# Reading a nanobody interface through its swaps

A glutamate juts from a helix on an aspartyl-tRNA amidotransferase from Acetobacteraceae, offering its charged tip right beside a greasy loop of valine and proline. This patch is the target of a 126-residue nanobody, whose starting design reaches it with the binding loops CDR2 and CDR3. Every structure and every effect on binding here comes from computation, not from experiment.

The target sequence: MSLREQITAATKSAMLARDAARTSTLRMIQARLKDTDIAARPSGVTEVPDAEIFAMLRSMIKSRRDSVTLYRQGGREELAAKEEAEIAVIEEFLPQTLTGPALDMGQASGVVKAALS

The starting nanobody: QVQLQESGGGLVMTGGSLRLSCAVSGRINVRLSMAWFRQAPGKEREFVSGMSASGVIRYSADSVKDRFTISRDKTKNTVYLQMNSLKPEDTAVYYCAATRGLAYDSLRDPKEYDYWGQGTQVTVSS

Predicted complex (target, then binder):
């Protein structure tokens, strides 16, 4: 089952279970995927491969992790928890090697930018 | 551990063409998103053209999109910028940049790129 098919199936399942928060997060994933497919159309591609979907999912997680940091600095724990719940749903579609702390081994500054290989 | 080396710059007449190359070396265990940026004297570095890690998402800045095309060879170790119909305002140092796969809407942001080449000068004369 492709990653696209997994996301579609998970969305349908969450809707049938009436899990509103999970459904909302999955719909955001599908909307982002639609935008990603549209971005590829000038190259003659209608559906992006899994590599692009992984990059999309990591970007969604990074944005939410940044928000968690800001919310916690401002004492907004309920908003931070909501972002973390969304991250957990997004992570369901990533291999374990892509969800952990990411290190770009060999960087002179030691800045962490990507998952370990 | 990833190193980038640009080549192919030089002097060219208005209306001419030039192809820049960016050779990627070092330990690479994933395909990279890659982009070209340029900087003219006294100006900020600006996005020229970018390619997603898989290569299926590519675009150029509006100012060059009909004239400049980014591509990658079969081995994916070299990225090119084909520059056609060159104008004096294209005069700049051109930089190749790379990082682990970016979402399509992050390709233009120089802060997203970990690895940078040293630059190659392109000069377009009348």
């Amino acid at each position: 089952m492709s990653l696209r098919e997994q996301i579609t199936a998970a969305t349908k399942s969450a809707m049938l279970a009436r899990d509103a928060a999970r459904t909302s997060t999955l719909r955001m994933i599908q909307a982002r995927l639609k935008d990603t497919d549209i971005a590829a159309r000038p190259s003659g591609v209608t559906e992006v491969p899994d590599a692009e979907i992984f990059a999309m999912l990591r970007s969604m997680i990074k944005s939410r992790r940044d928000s968690v940091t800001l919310y916690r600095q401002g004492g907004r724990e309920e908003l931070a928890a909501k972002e973390e719940a969304e991250i957990a749903v997004i992570e369901e579609f990533l291999p374990q090697t892509l969800t952990g702390p990411a290190l770009d081994m060999g960087q002179a500054s030691g800045v962490v930018k990507a998952a370990l290989s | 551990q990833v190193q980038l080396q640009e080549s192919g710059g030089g002097l060219v007449m208005t209306g001419g063409s030039l192809r820049l190359s960016c050779a990627v070396s070092g330990r690479i265990n994933v395909r990279l998103s890659m982009a070209w940026f340029r900087q003219a004297p006294g100006k900020e570095r600006e996005f020229v053209s970018g390619m997603s890690a898989s290569g299926v998402i590519r675009y150029s800045a509006d100012s060059v999109k009909d004239r400049f095309t980014i591509s990658r060879d079969k081995t994916k170790n070299t990225v090119y910028l084909q520059m056609n119909s060159l104008k004096p305002e294209d005069t700049a140092v051109y930089y190749c940049a790379a990082t682990r796969g970016l979402a399509y809407d992050s390709l233009r942001d120089p802060k997203e790129y970990d690895y940078w080449g040293q630059g190659t000068q392109v000069t377009v004369s009348s």

Residues are numbered sequentially along each chain, with no antibody numbering scheme. Each step makes several swaps in the best design so far, called the parent.

## 1. Ser52, Arg100, Gly101 and Tyr104

How does the nanobody fare with Ser52 to Gly, Arg100 to Lys, Gly101 to Glu and Tyr104 to Arg? Ser52 hydrogen-bonds to that target glutamate, Glu52. Arg100 sits near the like-charged target Arg58, with which Gly101 makes a backbone hydrogen bond. Tyr104 lies against target Asp35, Thr36 and Ala39.

It is predicted to do far worse than the parent. No reliable binding arrangement emerges, perhaps because a hydrogen-bonding hydroxyl and an aromatic ring disappear together.

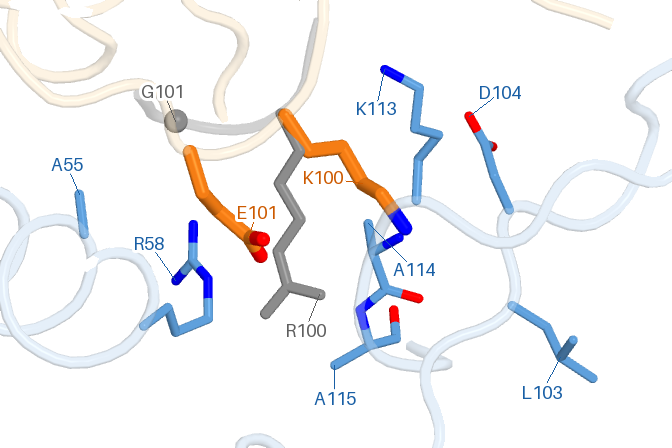
Arg100 to Lys and Gly101 to Glu, laid onto the parent's pose, with old side chains gray, new ones orange and target residues including Arg58 and Asp104 blue. Here and below, any dashes link polar atoms that lie close in one sampled model; the description keeps to bonds found in a majority of the models.

## 2. Tyr104, Asp105 and Asp114

Does a variant with Tyr104 to Leu, Asp105 to Thr and Asp114 to Gly match, exceed or fall short of the parent? Tyr104 covers its helical patch, Asp105 forms a salt bridge with target Arg32, and Asp114 has no steady partner.

It falls far short in predicted binding. Its placement is uncertain, but threonine cannot supply the charge that paired with target Arg32, and leucine lacks the ring's flat face.

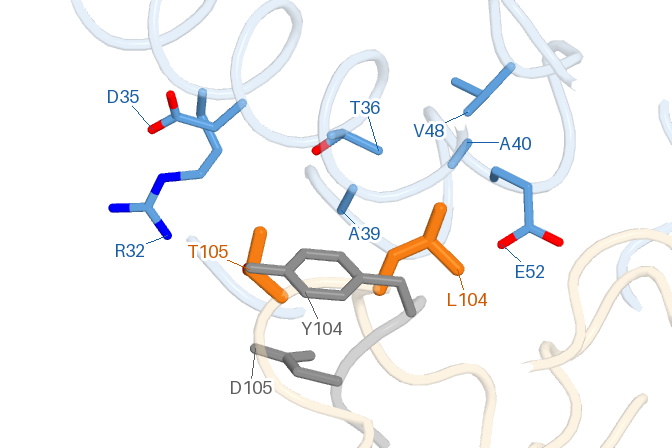
Tyr104 to Leu and Asp105 to Thr, near target Arg32, Asp35, Thr36 and Ala39.

## 3. Thr99, Gly101 and Ser106

Would you agree that Thr99 to Asp, Gly101 to Ala and Ser106 to Gln make a better binder? Of the old residues, only Gly101 has a steady contact, its backbone hydrogen bond with target Arg58.

The prediction agrees, and this becomes the parent. The pose shifts, with Gln106 resting against target Ser59, Asp99 grazing target Met105, and Ala101 brushing target Ala55 and Arg58. Glutamine's longer reach may help, as may alanine's stiffer backbone, but no swap can claim the credit alone.

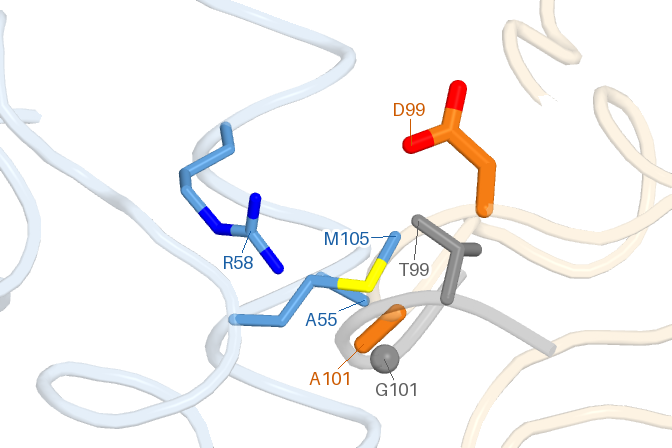
Gly101 to Ala and Thr99 to Asp, with target Ala55, Arg58 and Met105.

## 4. Val56 and Ile57

Are Val56 to Ile and Ile57 to Met a gain, a loss or neutral? Val56 makes a backbone hydrogen bond with target Ser43 and nestles against target Val45, Pro49 and Glu52. Ile57 covers target Ala39 and Ala40.

They are a predicted gain, and both carry forward. Ile56 keeps the backbone bond and meets target Ala40, Val45 and Pro49, while Met57 extends its coverage to target Thr36 and Glu52. As the pose shifts, binder Val2 meets target Met105 and binder Arg100 meets target Leu103, though binder Ser54 loses its backbone bond with target Glu52. The benefit could come from local nonpolar packing or from the repositioning.

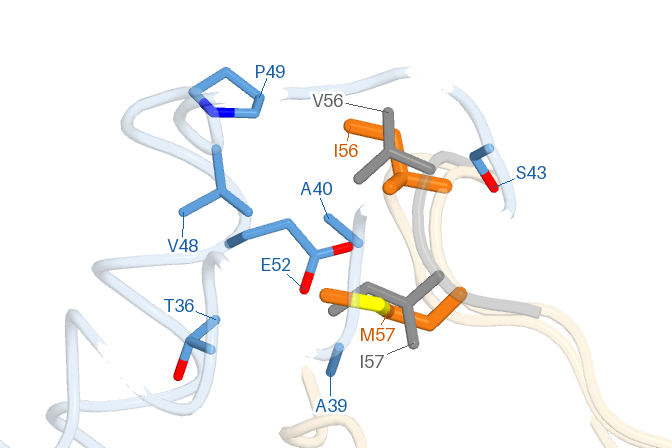
Val56 to Ile and Ile57 to Met, among target Thr36, Ala40, Ser43, Pro49 and Glu52.

## 5. Arg58 and Tyr104

Do the nanobody swaps Arg58 to Thr and Tyr104 to Ala strengthen, weaken or preserve binding? The binder's own Arg58 has no steady target contact, while Tyr104 now leans on target Thr36 and Ala39.

They weaken it greatly, by this estimate, and leave no dependable pose. The likelier cause is at position 104, where a methyl group cannot cover the surface that a ring did.

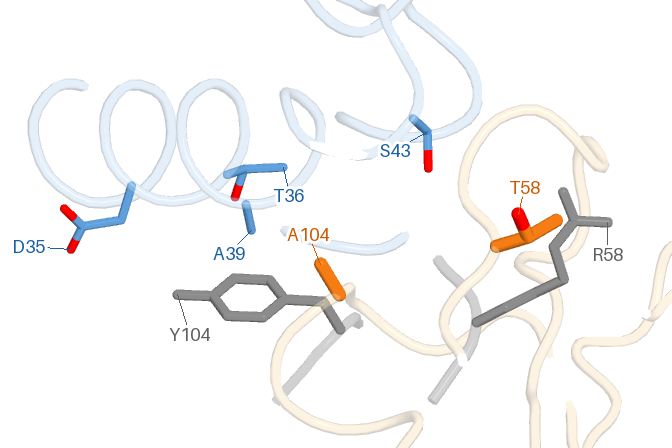
Binder Tyr104 to Ala and Arg58 to Thr, with target Asp35, Thr36, Ala39 and Ser43.

## 6. Asn29, Ser54 and Leu102

If the parent acquires Asn29 to Ile, Ser54 to Gly and Leu102 to Met, which way does binding move? Asn29, in CDR1, bonds backbone to backbone with target Met105 and touches target Lys113. Ser54 sits against target Glu52 and hydrogen-bonds to it, and Leu102 skims target Ala55.

Predicted binding moves sharply downward. The nanobody adopts a different pose, in which Ile29 and Gly54 have no steady partners and Met102 only grazes target Ala31 and Asp35. Losing polar anchors in both CDR1 and CDR2 is a plausible reason.

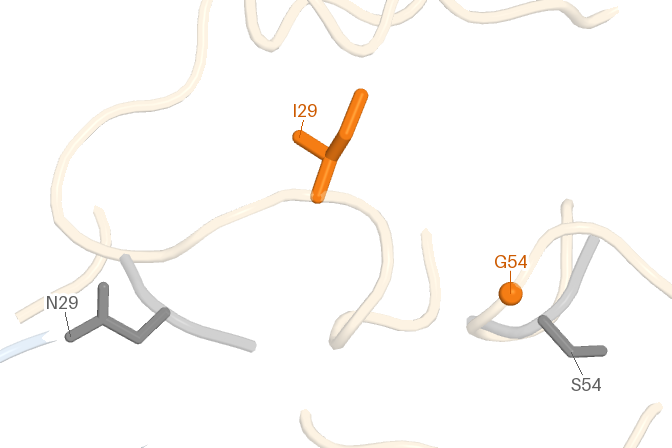
Asn29 to Ile and Ser54 to Gly, with the parent laid onto the variant's pose.

## 7. Ile56, Met57, Arg100 and Glu112

How does a design with Ile56 to Val, Met57 to Ile, Arg100 to Asp and Glu112 to Arg compare with the parent? The first two swaps undo step 4, at the patch around target Ala40. Arg100 presses against target Leu103 and the like-charged Arg58, and Glu112 forms a salt bridge with target Lys62.

It is predicted to outperform the parent and takes its place. In a shifted pose, Asp100 makes a backbone hydrogen bond with target Arg58 as Ala101 loses its own. Val56 and Ile57 cover less of the target, and Arg112 only brushes target Lys62 and Ser63. Binder Ser54 regains its backbone bond with target Glu52 and meets target Pro49, binder Arg31 reaches target Ala51, and binder Val2 and Leu32 leave target Met105.

Relieving the repulsion beside target Arg58 may outweigh the lost salt bridge, although that swap is not tested alone.

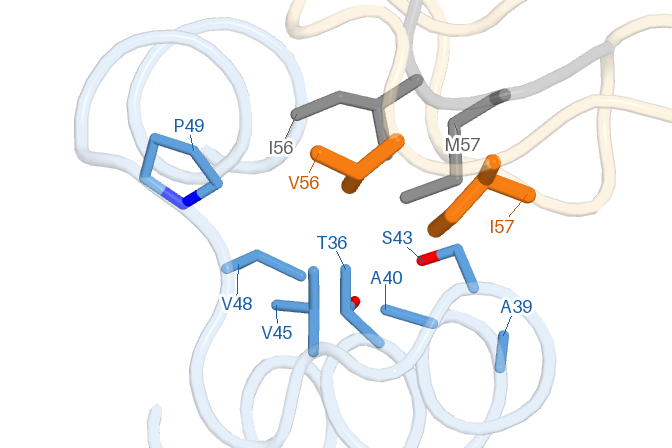
Ile56 to Val and Met57 to Ile, with target Ala39, Ala40, Ser43, Val45 and Pro49.

## 8. Val56 and Asp100

With Val56 to Phe and Asp100 to Ile, is the parent's binding retained, exceeded or reduced? Val56 rests on target Val45 and Pro49 with a backbone bond to target Ser43, and Asp100 has its backbone bond with target Arg58.

Computed binding is heavily reduced. Phe56 keeps valine's contacts, binder Ile57 reaches target Glu52, and Ile100 trades the hydrogen bond for packing against target Arg58, Asp104 and Met105. Added contact need not help: a nonpolar group may suit the target arginine less well than an acid does, or the ring may be too bulky.

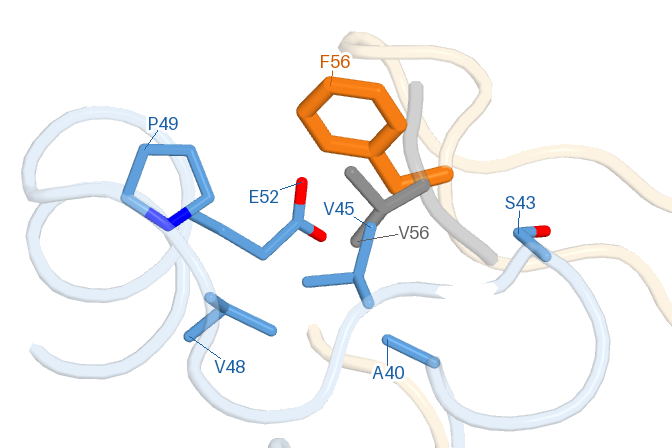
Val56 to Phe, beside target Ser43, Val45, Pro49 and Glu52.

## 9. Val30 and Asp100

Is it fair to say that Val30 to Trp and Asp100 to Trp improve the binder? Val30 lies against target Arg58 and Leu98, and Asp100 bonds with that same arginine.

No, the variant is expected to bind far worse. The pose shifts, Trp30 sits on target Phe54 instead, and binder Arg31 leaves target Ala51. Trp100 keeps the backbone bond, so bulk or the missing negative charge seems the more likely problem.

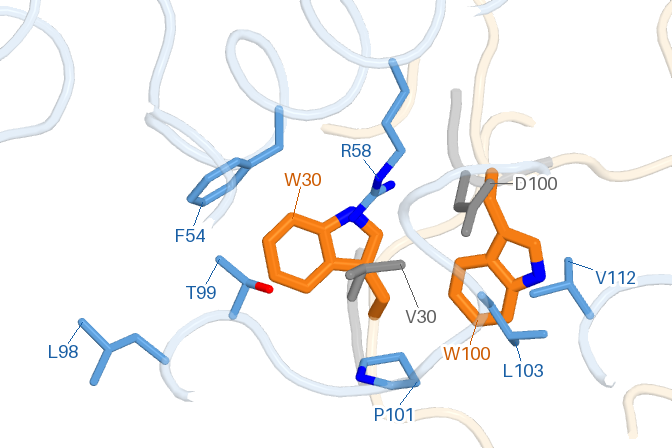
Val30 to Trp and Asp100 to Trp, with target Phe54, Arg58, Leu98 and Leu103.

## 10. Val30, Ser54, Tyr104 and Asp114

Would you call Val30 to Glu, Ser54 to Pro, Tyr104 to Gln and Asp114 to Tyr a gain, a loss or neutral? Val30 touches target Arg58 and Leu98, Ser54 holds target Glu52 and Pro49, and Tyr104 covers target Asp35, Thr36 and Ala39. In this parent, Asp114 forms a salt bridge with target Lys113.

This is a large predicted loss, with no trustworthy pose. All three loops change at points of contact, so the blame cannot be divided.

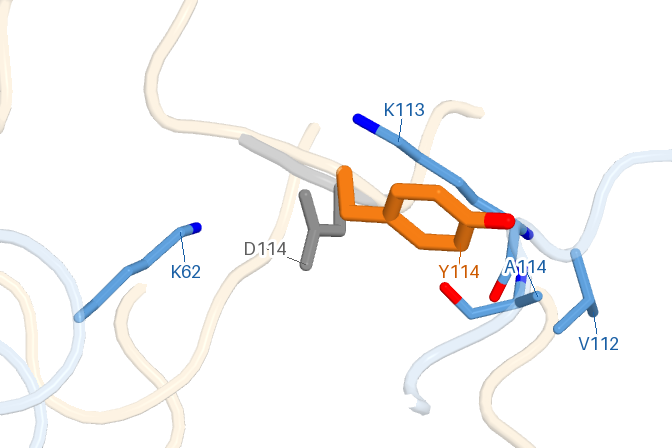
Asp114 to Tyr, laid onto the parent's pose near target Lys62 and Lys113.

## 11. Arg31, Ala53, Ala101 and Tyr104

What is your best estimate for Arg31 to Lys, Ala53 to Pro, Ala101 to Gly and Tyr104 to Lys? Arg31 contacts target Ala51, and Ala53 skims target Ala51, Glu52 and Ala55. Ala101 leans on target Arg58, and Tyr104 lies on its usual helix.

Modelled binding weakens greatly, and the placement is too uncertain to read contacts from. Lysine at 104 would replace the ring with a positive charge near target Arg32, while proline and glycine could reshape their loops.

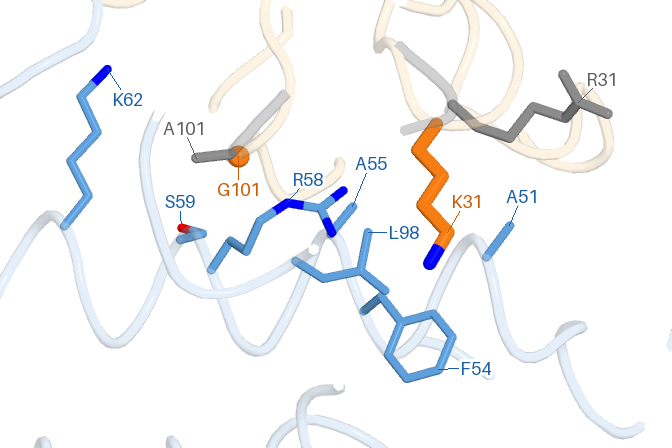
Ala101 to Gly and Arg31 to Lys, laid onto the parent's pose with target Ala51, Ala55 and Arg58.

## 12. Ala53, Asp100, Tyr104 and Tyr115

Where does binding go with Ala53 to Gly, Asp100 to Thr, Tyr104 to Lys and Tyr115 to Phe? Ala53 touches the target only lightly and Tyr115 has no steady partner. Asp100 bonds with target Arg58, and Tyr104 covers the patch around target Thr36.

It goes steeply down in the prediction, and no convincing complex forms. Losing the acid and the ring probably matters more than the two peripheral changes.

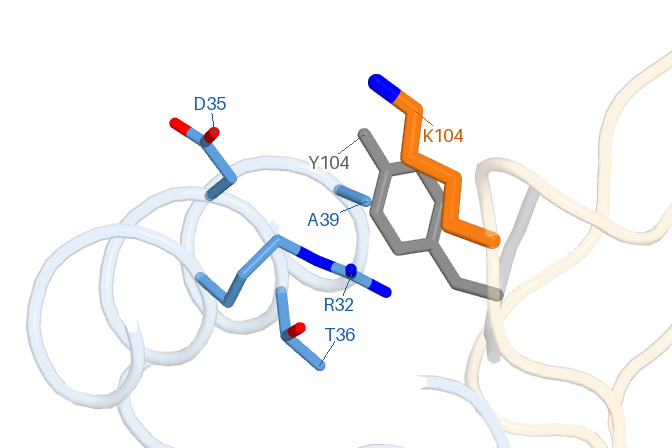
Tyr104 to Lys, with target Arg32, Asp35, Thr36 and Ala39.

## 13. Ser52, Val56, Ile57 and Asp114

How do Ser52 to Gly, Val56 to Leu, Ile57 to Val and Asp114 to Phe affect the binder? Ser52 bonds to target Glu52, Val56 fits against the target loop from Ser43 to Pro49, Ile57 covers target Ala39 and Ala40, and Asp114 pairs with target Lys113.

The variant is predicted to underperform by a wide margin, with no settled pose even though Tyr104 remains. The nonpolar swaps look mild, so the lost hydroxyl and charge are the first suspects.

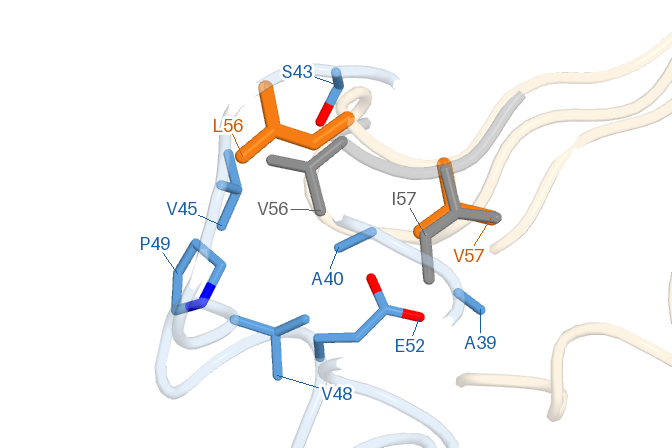
Val56 to Leu and Ile57 to Val, laid onto the parent's pose with target Ala39, Ala40, Val45 and Pro49.

## 14. Ser52, Val56 and Tyr104

Do Ser52 to Arg, Val56 to Lys and Tyr104 to Ser leave the design ahead of, level with or behind the parent? The old residues engage the target at Glu52, the Val45 loop and the Thr36 helix, respectively.

It lands far behind in computed binding, without a clear pose. Arginine could in principle pair with the glutamate, but that may not make up for a charge against the greasy loop and a missing ring.

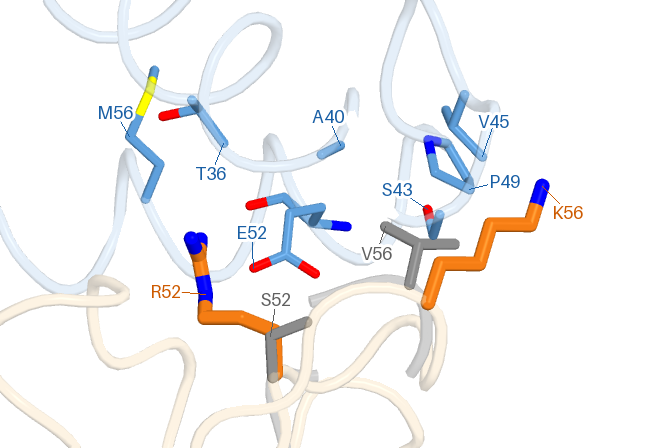
Val56 to Lys and Ser52 to Arg, laid onto the parent's pose with target Val45, Pro49 and Glu52.

## 15. Ser52 and Tyr104

Would you accept that Ser52 to Arg and Tyr104 to Leu give a better binder? Ser52 hydrogen-bonds to target Glu52, and Tyr104 spans target Asp35, Thr36 and Ala39.

The prediction disagrees: it binds worse. Arg52 does form a salt bridge with target Glu52, and Leu104 still touches target Thr36 and Ala39. But the pose shifts, breaking binder Asp105's bridge to target Arg32 and binder Gln106's hydrogen bond to target Ser59. Binder Arg31 leaves target Ala51 for a backbone bond with target Arg58. The new interactions seem not to repay those given up.

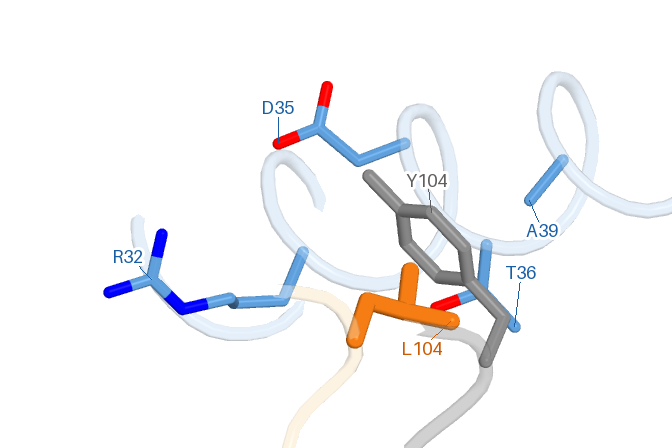
Tyr104 to Leu, with target Arg32, Asp35, Thr36 and Ala39.

## What this target wants

The best design comes from step 7 and is predicted to bind far better than the start, with a confidently modelled interface. It carries Thr99 to Asp, Arg100 to Asp, Gly101 to Ala, Ser106 to Gln and Glu112 to Arg.

Its sequence: QVQLQESGGGLVMTGGSLRLSCAVSGRINVRLSMAWFRQAPGKEREFVSGMSASGVIRYSADSVKDRFTISRDKTKNTVYLQMNSLKPEDTAVYYCAADDALAYDQLRDPKRYDYWGQGTQVTVSS

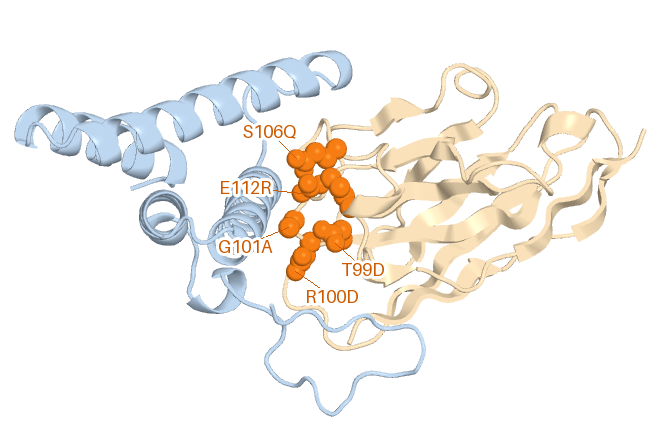
The whole final complex, with the target pale blue, the nanobody pale orange and side chains that differ from the start as orange spheres.

Because swaps always come in groups, each preference is an inference. In CDR3, the predictions favor acids facing the target's basic residues: Asp99 pairs with target Lys62, Asp105 with target Arg32 and Asp114 with target Lys113. Asp100 makes a backbone bond with target Arg58, against which the binder's compact Val30 and Ala101 also rest. Binder Gln106 hydrogen-bonds to target Ser59, and binder Arg27 pairs with target Asp104.

They also favor tyrosine at binder position 104, against target Asp35, Thr36 and Ala39, since every variant replacing it loses ground. In CDR2, they favor small hydroxyl side chains at 52 and 54 around target Glu52, and medium nonpolar ones at 56 and 57, either Val with Ile or Ile with Met.

The predictions argue against combinations that put bulky rings at binder positions 30, 56 or 100, place positive charge beside target Arg58, or strip away the CDR2 serines, the paired acids or Tyr104.